# Fitting an antibody to a methyltransferase surface

How can an antibody grip a patch that mixes a helix, a proline-bearing loop and a strand? Nonpolar side chains need covering, yet any backbone group or arginine buried along the way needs a polar partner. Here the patch belongs to a class I SAM-dependent methyltransferase from Streptomyces. All structures and binding effects below come from computer prediction, not from experiment.

Target sequence: MSLFESAAVDYARHRPGIPDEVVRLLAGVLEGIDRPVLLDLGAGTGQVPAALVPAMPRIARVDLVDADEGMLREAAARLPSLPSAGTIAFHTMPAEEFTTPHAGYRNRRRIIT

Starting antibody Fv: VH: QVQLQQSDAELVKPGASVKISCKASGYKNEIQPIHWAKQKPEQGLEWIGYILPGLKLLKYNEKFKGKATLTADKSSSTAYMQLNSLTSEDSAVYFCKRYDFEHWGQGTTLTVSS VL: DIQMTQSPASLSVSVGETVTITCRASENVNKQIAWYQQKQGKSPQLLVYAASMLADGVPSRFSGSGSGTQYSLKINSLQSEDFGSYYCQHFSDNPYTFGGGTRLEIK

The two are predicted to dock like this:
């Protein structure tokens, strides 16, 4: 993953309400990636996927990771059209404990937040 | 890869209840919505609802509130749908499916007969 | 509830022909729509999600298109394995209703 992609995703994660400029930049990055995966480490209440997924229909999979089950429950409620991307999954664990899922993950490029 | 294995076909009498299971294999540590759908012979599909195991979030099609009760056991990776007060109108094939819809169970045929 | 009006209900065509199946939503579903194929006695299988994205392993002769309230599934150069039933489903709002289905039969 390029330094640019990583930095842009980290910025989006730390801000309530993601600026349109950041959304456009990330959408541009995804245009070059076939069937991308959005991985939101420390997802909180899901602000990042809520802003990005509607603008990026090519996202094949979204994974939200947070140790706080209550935060993930709120994130799941915030994403009322859960099937707007191909797959969405939730992981109640510390971000540092998350490991990539099975082999299907390695066939896809990732955006990590 | 991921497989959804549903419980065997059921033949039951009117007024009874049945509990259909849907066990997921593969991604045991992840939480995805498990959807349920009904298909009567020679008829289309109806969405019943979903449950998000472990996060205590669920949604029902209003048509199926009171008829269907969705539960899940995260430790066994199994979702359940209980159907109550069965009538012949409940005779159908019932499917569970993951959010991605690429992972459907094989279906459970329910026959309600006097 | 958002209604999904799927047409035609059935269609007889020959191998090699091109088929278009349509779904009209009673409200804007904002491309939150999937298409499934179901062979007799089997579970449905995903063909298209998000109106136009092919699922993994789906042949390129299948394509989805549309926006707003009008959506289509197109099958170019039909193969013998393509006969069966097809359904659309929206995911815009609860309940996530299916279209009534299209039975595609060999002529």
């Amino acid at each position: 993953m390029s330094l640019f992609e990583s930095a842009a995703v980290d910025y989006a994660r730390h801000r309530p309400g993601i600026p349109d400029e950041v959304v456009r930049l990330l959408a541009g990055v995804l245009e070059g990636i076939d069937r991308p995966v959005l991985l939101d480490l420390g997802a909180g209440t899901g602000q990042v996927p809520a802003a990005l997924v509607p603008a990026m229909p090519r996202i094949a999979r979204v994974d939200l990771v947070d140790a706080d089950e209550g935060m993930l429950r709120e994130a799941a409620a915030r994403l009322p059209s859960l099937p707007s991307a191909g797959t969405i999954a939730f992981h109640t664990m510390p971000a540092e404990e998350f490991t990539t899922p099975h082999a299907g993950y390695r066939n896809r490029r990732r955006i990590i937040t | 890869q991921v497989q959804l294995q549903q419980s065997d076909a059921e033949l039951v009498k009117p007024g009874a209840s049945v509990k259909i299971s849907c066990k997921a294999s593969g991604y045991k540590n992840e939480i995805q919505p498990i959807h349920w759908a009904k298909q009567k012979p020679e008829q289309g599909l109806e969405w019943i609802g979903y449950i998000l195991p472990g996060l205590k979030l669920l949604k029902y099609n209003e048509k199926f509130k009171g008829k269907a009760t969705l539960t899940a056991d995260k430790s066994s990776s199994t979702a359940y749908m209980q159907l109550n007060s069965l009538t012949s109108e409940d005779s159908a094939v019932y499917f569970c499916k993951r959010y991605d819809f690429e992972h459907w169970g094989q279906g459970t045929t329910l026959t309600v007969s006097s | 509830d958002i209604q999904m009006t799927q047409s035609p209900a059935s269609l007889s065509v020959s191998v090699g022909e091109t088929v278009t199946i349509t779904c009209r939503a009673s409200e804007n579903v904002n491309k939150q729509i999937a298409w499934y194929q179901q062979k007799q006695g089997k579970s449905p299988q995903l063909l298209v999600y998000a109106a136009s994205m092919l699922a993994d392993g789906v042949p390129s002769r299948f394509s989805g298109s549309g926006s707003g309230t009008q959506y289509s599934l197109k099958i170019n150069s039909l193969q013998s394995e393509d006969f069966g039933s097809y359904y659309c489903q929206h995911f815009s709002d609860n309940p996530y209703t299916f279209g009534g289905g299209t039975r595609l039969e060999i002529k």

H: and L: mark the antibody's heavy and light chains, each numbered sequentially; unprefixed residues are the target's. Each round is compared with the parent sequence, the best design so far.

## The strand and neighbouring loop

Take H:isoleucine 31 to leucine, H:glutamine 32 to aspartate, H:glycine 54 to leucine and H:tyrosine 99 to aspartate together: gain, loss or wash? A large predicted loss. In the parent, H:Ile31 hydrogen-bonds backbone to backbone with Phe90, H:Gln32 lies against Ala89, H:Gly54 grazes Glu69 and H:Tyr99 covers Ala85. The variant has no reliable pose. Placing charges against alanines may be costly, but no mutation is tested alone.

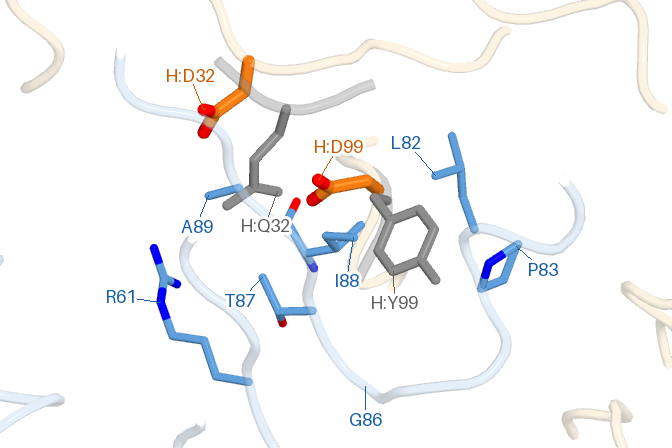
H:Tyr99 to aspartate and H:Gln32 to aspartate, overlaid on the parent's pose near Thr87, Ile88 and Ala89, with old side chains gray, new ones orange and the target blue. The close-ups each come from a single predicted structure, whose polar contacts are dashed; the discussion ignores those that don't recur across predictions.

Suppose L:phenylalanine 91 to isoleucine were present. Would binding weaken? No, it is predicted to stay about level. This CDR-L3 residue merely trades glancing contact with Ser81 and Pro83 for glancing contact with Ser84 and Ala85.

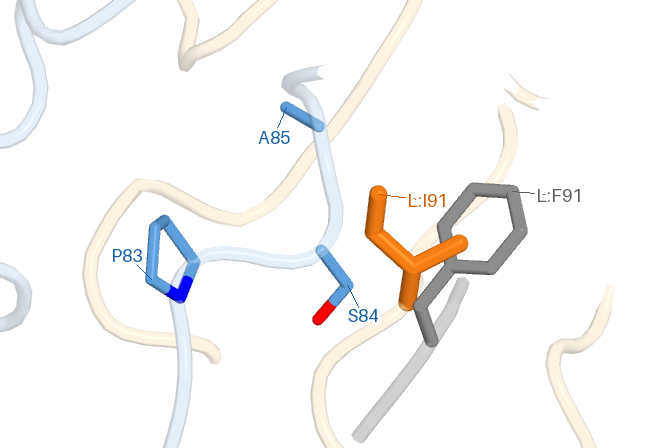
L:Phe91 to isoleucine, with Pro83, Ser84 and Ala85.

Is H:glutamine 32 to histidine, with H:proline 33 to tyrosine, worth making? Probably, since a gain in binding is predicted. In CDR-H1, H:His32 keeps the Ala89 contact. Where proline only brushed Leu82 and Ile88, H:Tyr33 packs against Ala76 and Phe90 and hydrogen-bonds to the Ala76 backbone. Bridging helix and strand plausibly helps, though the mutations share the credit. Both enter the parent sequence.

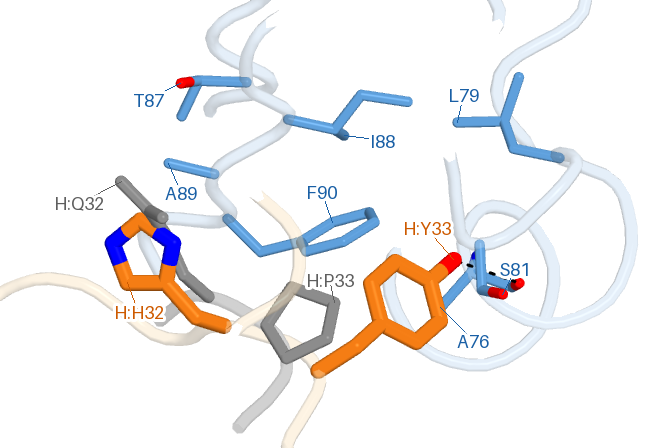
H:Pro33 to tyrosine and H:Gln32 to histidine, with Ala76, Ala89 and Phe90.

With H:phenylalanine 101 to leucine, would the antibody hold on more firmly? No, about as firmly, by prediction. Neither side chain at this CDR-H3 position touches the target consistently.

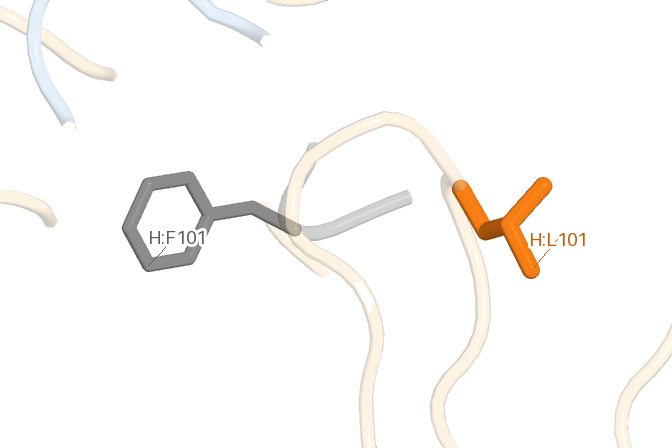
H:Phe101 to leucine, with the old binder overlaid on the new pose and no target residue close enough to draw.

True or false: combining H:glutamate 30 to aspartate, H:isoleucine 31 to phenylalanine, H:histidine 35 to lysine and H:phenylalanine 101 to isoleucine costs binding. True; the predicted loss is large. H:Glu30 forms a salt bridge with Arg61 in the parent and H:Ile31 pairs with Phe90, while the other two lack lasting target contacts. No dependable pose emerges, so the cause stays unresolved.

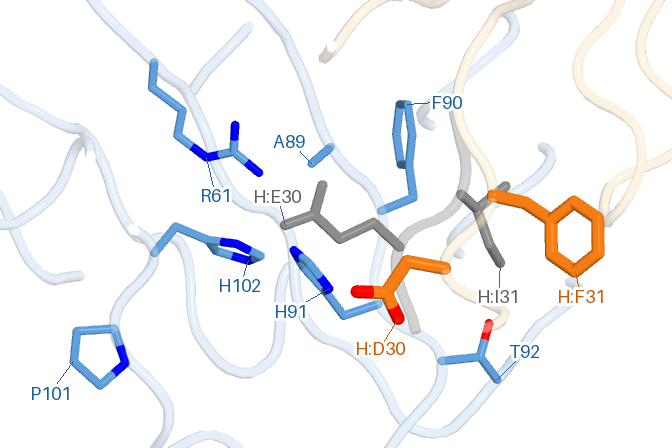
H:Glu30 to aspartate and H:Ile31 to phenylalanine, with Arg61, Phe90 and His91.

## The loop from Pro80 to Pro83

Is binding unchanged by H:asparagine 29 to leucine, L:glutamine 32 to tyrosine, L:phenylalanine 91 to tyrosine and L:asparagine 94 to leucine together? No, predicted binding goes up. L:Tyr91 keeps Pro83, adds Leu82 and makes a backbone hydrogen bond with Ser81. L:Tyr32 inherits the Pro83 contact, L:Leu94 newly grazes Pro80, and H:Leu29 gives up faint strand contacts. H:His32 gains a hydrogen bond to the Ile88 backbone, while H:Glu30 loses its salt bridge. Closer coverage of the loop may explain the gain, and all four mutations are carried forward.

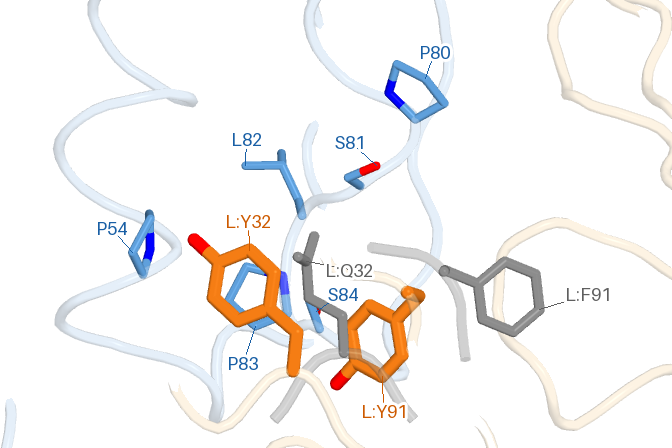
L:Phe91 to tyrosine and L:Gln32 to tyrosine, with Ser81, Leu82 and Pro83.

Now L:serine 92 to aspartate: gain, loss or wash? A predicted wash. Both residues only skim Ser81, so the charge probably stays in water.

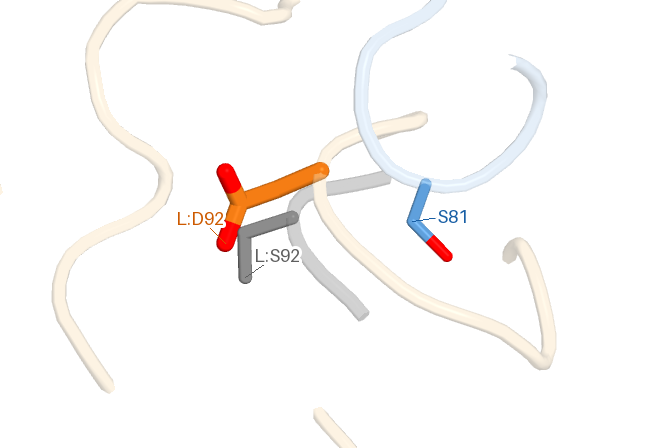
L:Ser92 to aspartate, with Ser81.

## Between helix and strand

Suppose H:tyrosine 33 to aspartate were present. Would the antibody be a poorer binder? Yes, far poorer in the prediction. The tyrosine bonds to the Ala76 backbone and nestles among Ala76, Pro80, Ile88 and Phe90; with aspartate, no credible pose is found. A short, charged side chain probably cannot fill this nonpolar space or pay for shedding its water.

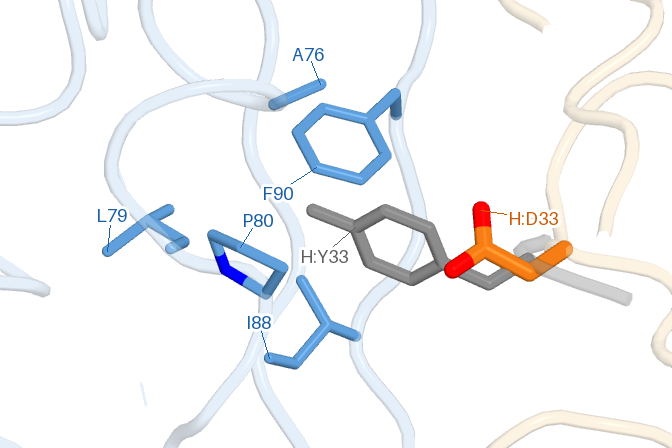
H:Tyr33 to aspartate, with Ala76, Pro80, Ile88 and Phe90.

Is H:tyrosine 33 to phenylalanine, with L:tyrosine 32 to phenylalanine, worthwhile? Probably not; binding is predicted to fall sharply. H:Phe33 retains most of the packing but loses Ile88 and, lacking a hydroxyl, the Ala76 hydrogen bond. L:Phe32 touches Pro54 as well as Pro83, and L:Tyr91 loses its bond with Ser81. Either mutation could contribute.

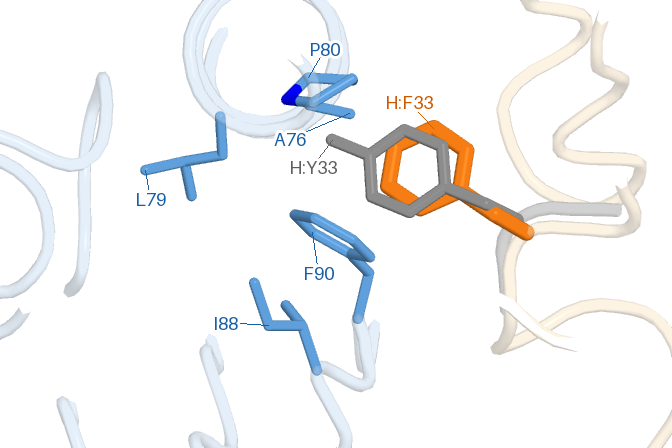
H:Tyr33 to phenylalanine, with Ala76, Pro80, Ile88 and Phe90.

Would H:tyrosine 33 to glutamate plus H:tyrosine 99 to lysine give a firmer hold? No, a much weaker one is predicted. H:Glu33 only brushes Pro80. H:Tyr99 in CDR-H3 covers Pro80, Leu82 and Ile88 and bonds to the Leu82 backbone, whereas lysine packs and bonds only with Pro80. Charged chains seem poor substitutes for rings on this greasy surface.

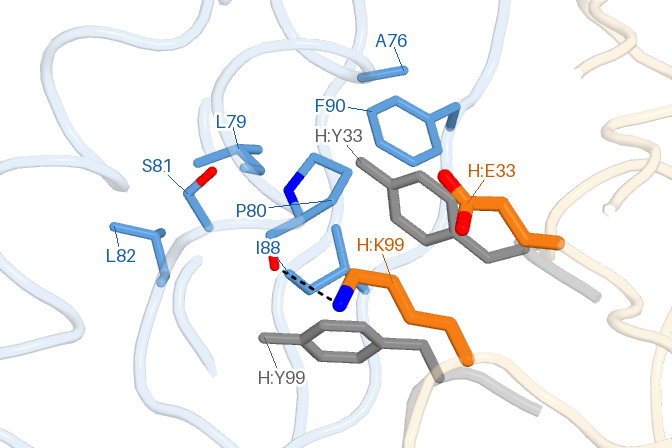
H:Tyr99 to lysine and H:Tyr33 to glutamate, with Pro80, Leu82, Ile88 and Phe90.

## Around Pro83

True or false: L:tyrosine 32 to alanine costs binding. False; predicted binding is roughly retained. The packing of this CDR-L1 residue against Pro83 disappears, which suggests it contributes little.

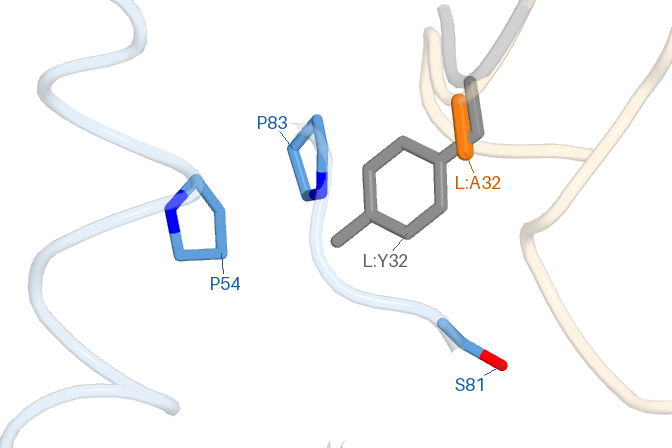
L:Tyr32 to alanine, with Pro54, Ser81 and Pro83.

Do H:glycine 54 to tyrosine, L:tyrosine 32 to methionine, L:methionine 53 to aspartate and L:serine 92 to leucine together leave binding unchanged? No, predicted binding drops steeply. H:Tyr54 reaches Thr92, L:Met32 keeps Pro83 and L:Leu92 still skims Ser81. However, L:Asp53 loosens the packing against Pro57 and Arg58, and H:Leu55 and H:Leu57 stop packing against Arg73. Either loss might matter.

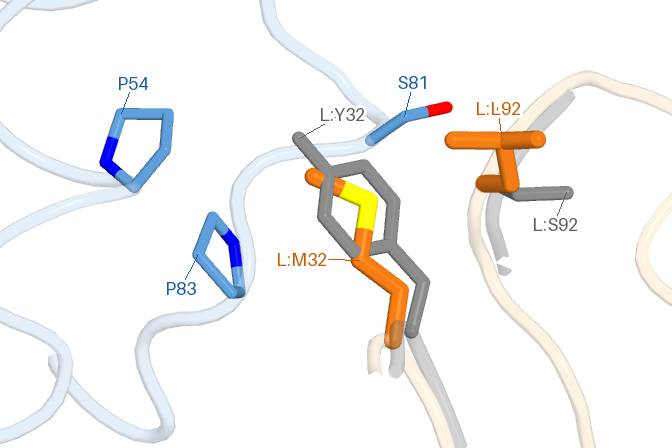
L:Tyr32 to methionine and L:Ser92 to leucine, with Pro54, Ser81 and Pro83.

Consider L:tyrosine 32 to phenylalanine alone: gain, loss or wash? A predicted loss. The ring moves from Pro83 to Pro54, and H:Tyr99 loses its packing against Leu82. Since alanine is tolerated, losing the hydroxyl or Pro83 cannot be the whole explanation. The drop is milder than with both phenylalanines, suggesting that H:Phe33 carries its own cost.

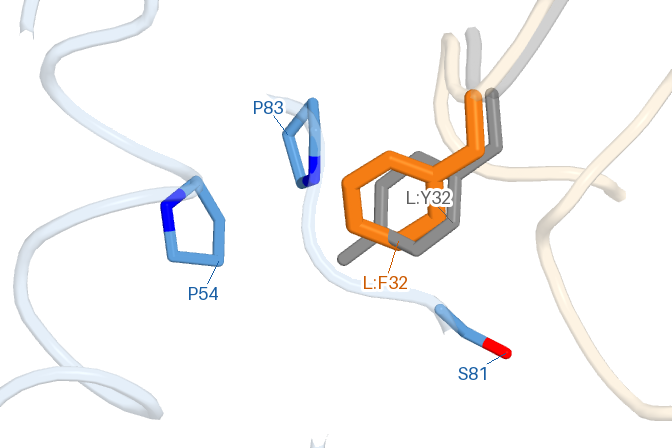
L:Tyr32 to phenylalanine, with Pro54, Ser81 and Pro83.

Suppose L:tyrosine 32 to asparagine were present. Would binding suffer? No, it is computed to be about as good. Asparagine only grazes Pro83. H:Tyr99 again loses its Leu82 packing, so that change does not explain the phenylalanine result either.

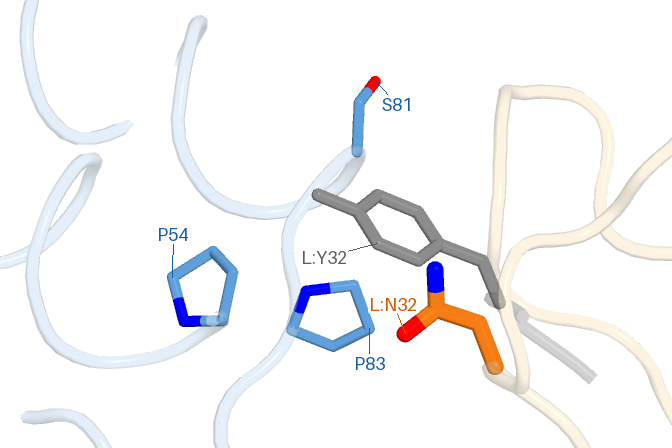
L:Tyr32 to asparagine, with Pro54, Ser81 and Pro83.

## The rim of the interface

Is H:glycine 54 to leucine worth making by itself? Probably, as binding is predicted to improve. Where glycine skirts Glu69, leucine extends CDR-H2 over Phe90 and Thr92, plausibly burying more nonpolar surface. H:His32 and H:Asp100 also engage Thr87. This mutation joins the parent sequence; its appearance in round one shows how a group can mask a useful change.

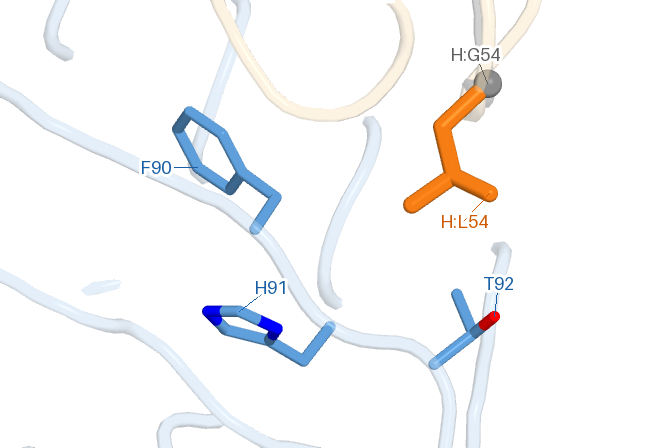
H:Gly54 to leucine, with Phe90, His91 and Thr92.

With L:leucine 94 to valine, would the hold be firmer? No, it is predicted to be far weaker. A faint Pro80 contact vanishes, along with the new Thr87 contacts and the bond between L:Tyr91 and Ser81. So slight a direct contact hardly explains the drop; the beta-branched valine may reshape CDR-L3.

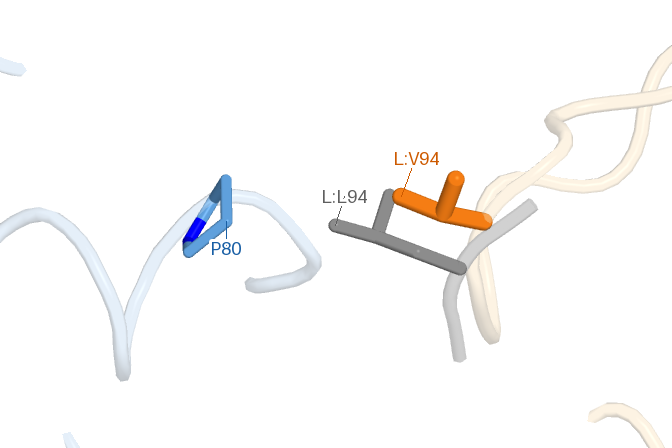
L:Leu94 to valine, with Pro80.

True or false: L:tyrosine 49 to histidine costs binding. True, according to the prediction. This framework tyrosine hydrogen-bonds to the Pro57 backbone and lies against Pro57, Ser84 and Ala85. Histidine keeps only Ala85, probably because it is too short to span both target loops.

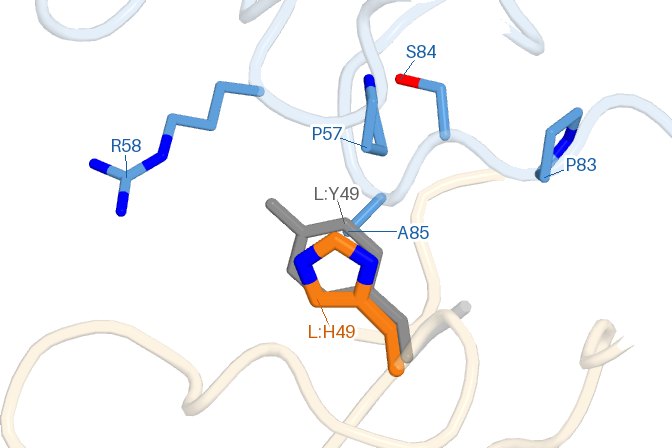
L:Tyr49 to histidine, with Pro57, Ser84 and Ala85.

## What the target asks of a binder

The best design carries H:Leu29, H:His32, H:Tyr33, H:Leu54, L:Tyr32, L:Tyr91 and L:Leu94. It is predicted to bind far better than the start, with moderate confidence in the modelled interface.

Final sequence: VH: QVQLQQSDAELVKPGASVKISCKASGYKLEIHYIHWAKQKPEQGLEWIGYILPLLKLLKYNEKFKGKATLTADKSSSTAYMQLNSLTSEDSAVYFCKRYDFEHWGQGTTLTVSS VL: DIQMTQSPASLSVSVGETVTITCRASENVNKYIAWYQQKQGKSPQLLVYAASMLADGVPSRFSGSGSGTQYSLKINSLQSEDFGSYYCQHYSDLPYTFGGGTRLEIK

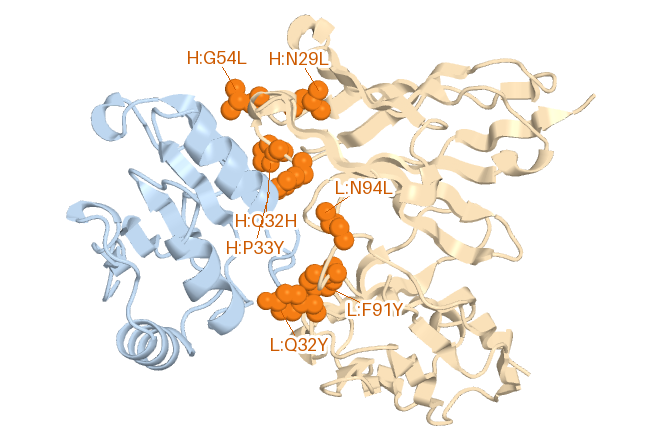
The final complex, with the target pale blue, the antibody pale orange and side chains that differ from the start as orange spheres.

The predictions favor tyrosines that both pack and hydrogen-bond to target backbone: H:Tyr33 between helix and strand, L:Tyr49 at Pro57 and, on less direct evidence, H:Tyr99 and L:Tyr91 along the loop. They also favor nonpolar cover for Phe90, where H:Leu54 joins H:Ile31, H:Leu52 and H:Leu55, while H:His32 supplies polar contacts to the strand.

L:Ser92 and H:Phe101 tolerate the single replacements tried, and L:Tyr32 accepts alanine or asparagine. The predictions argue against phenylalanine in place of L:Tyr32, valine for L:Leu94, histidine for L:Tyr49 and, most consistently, charged side chains in the nonpolar space that H:Tyr33 fills.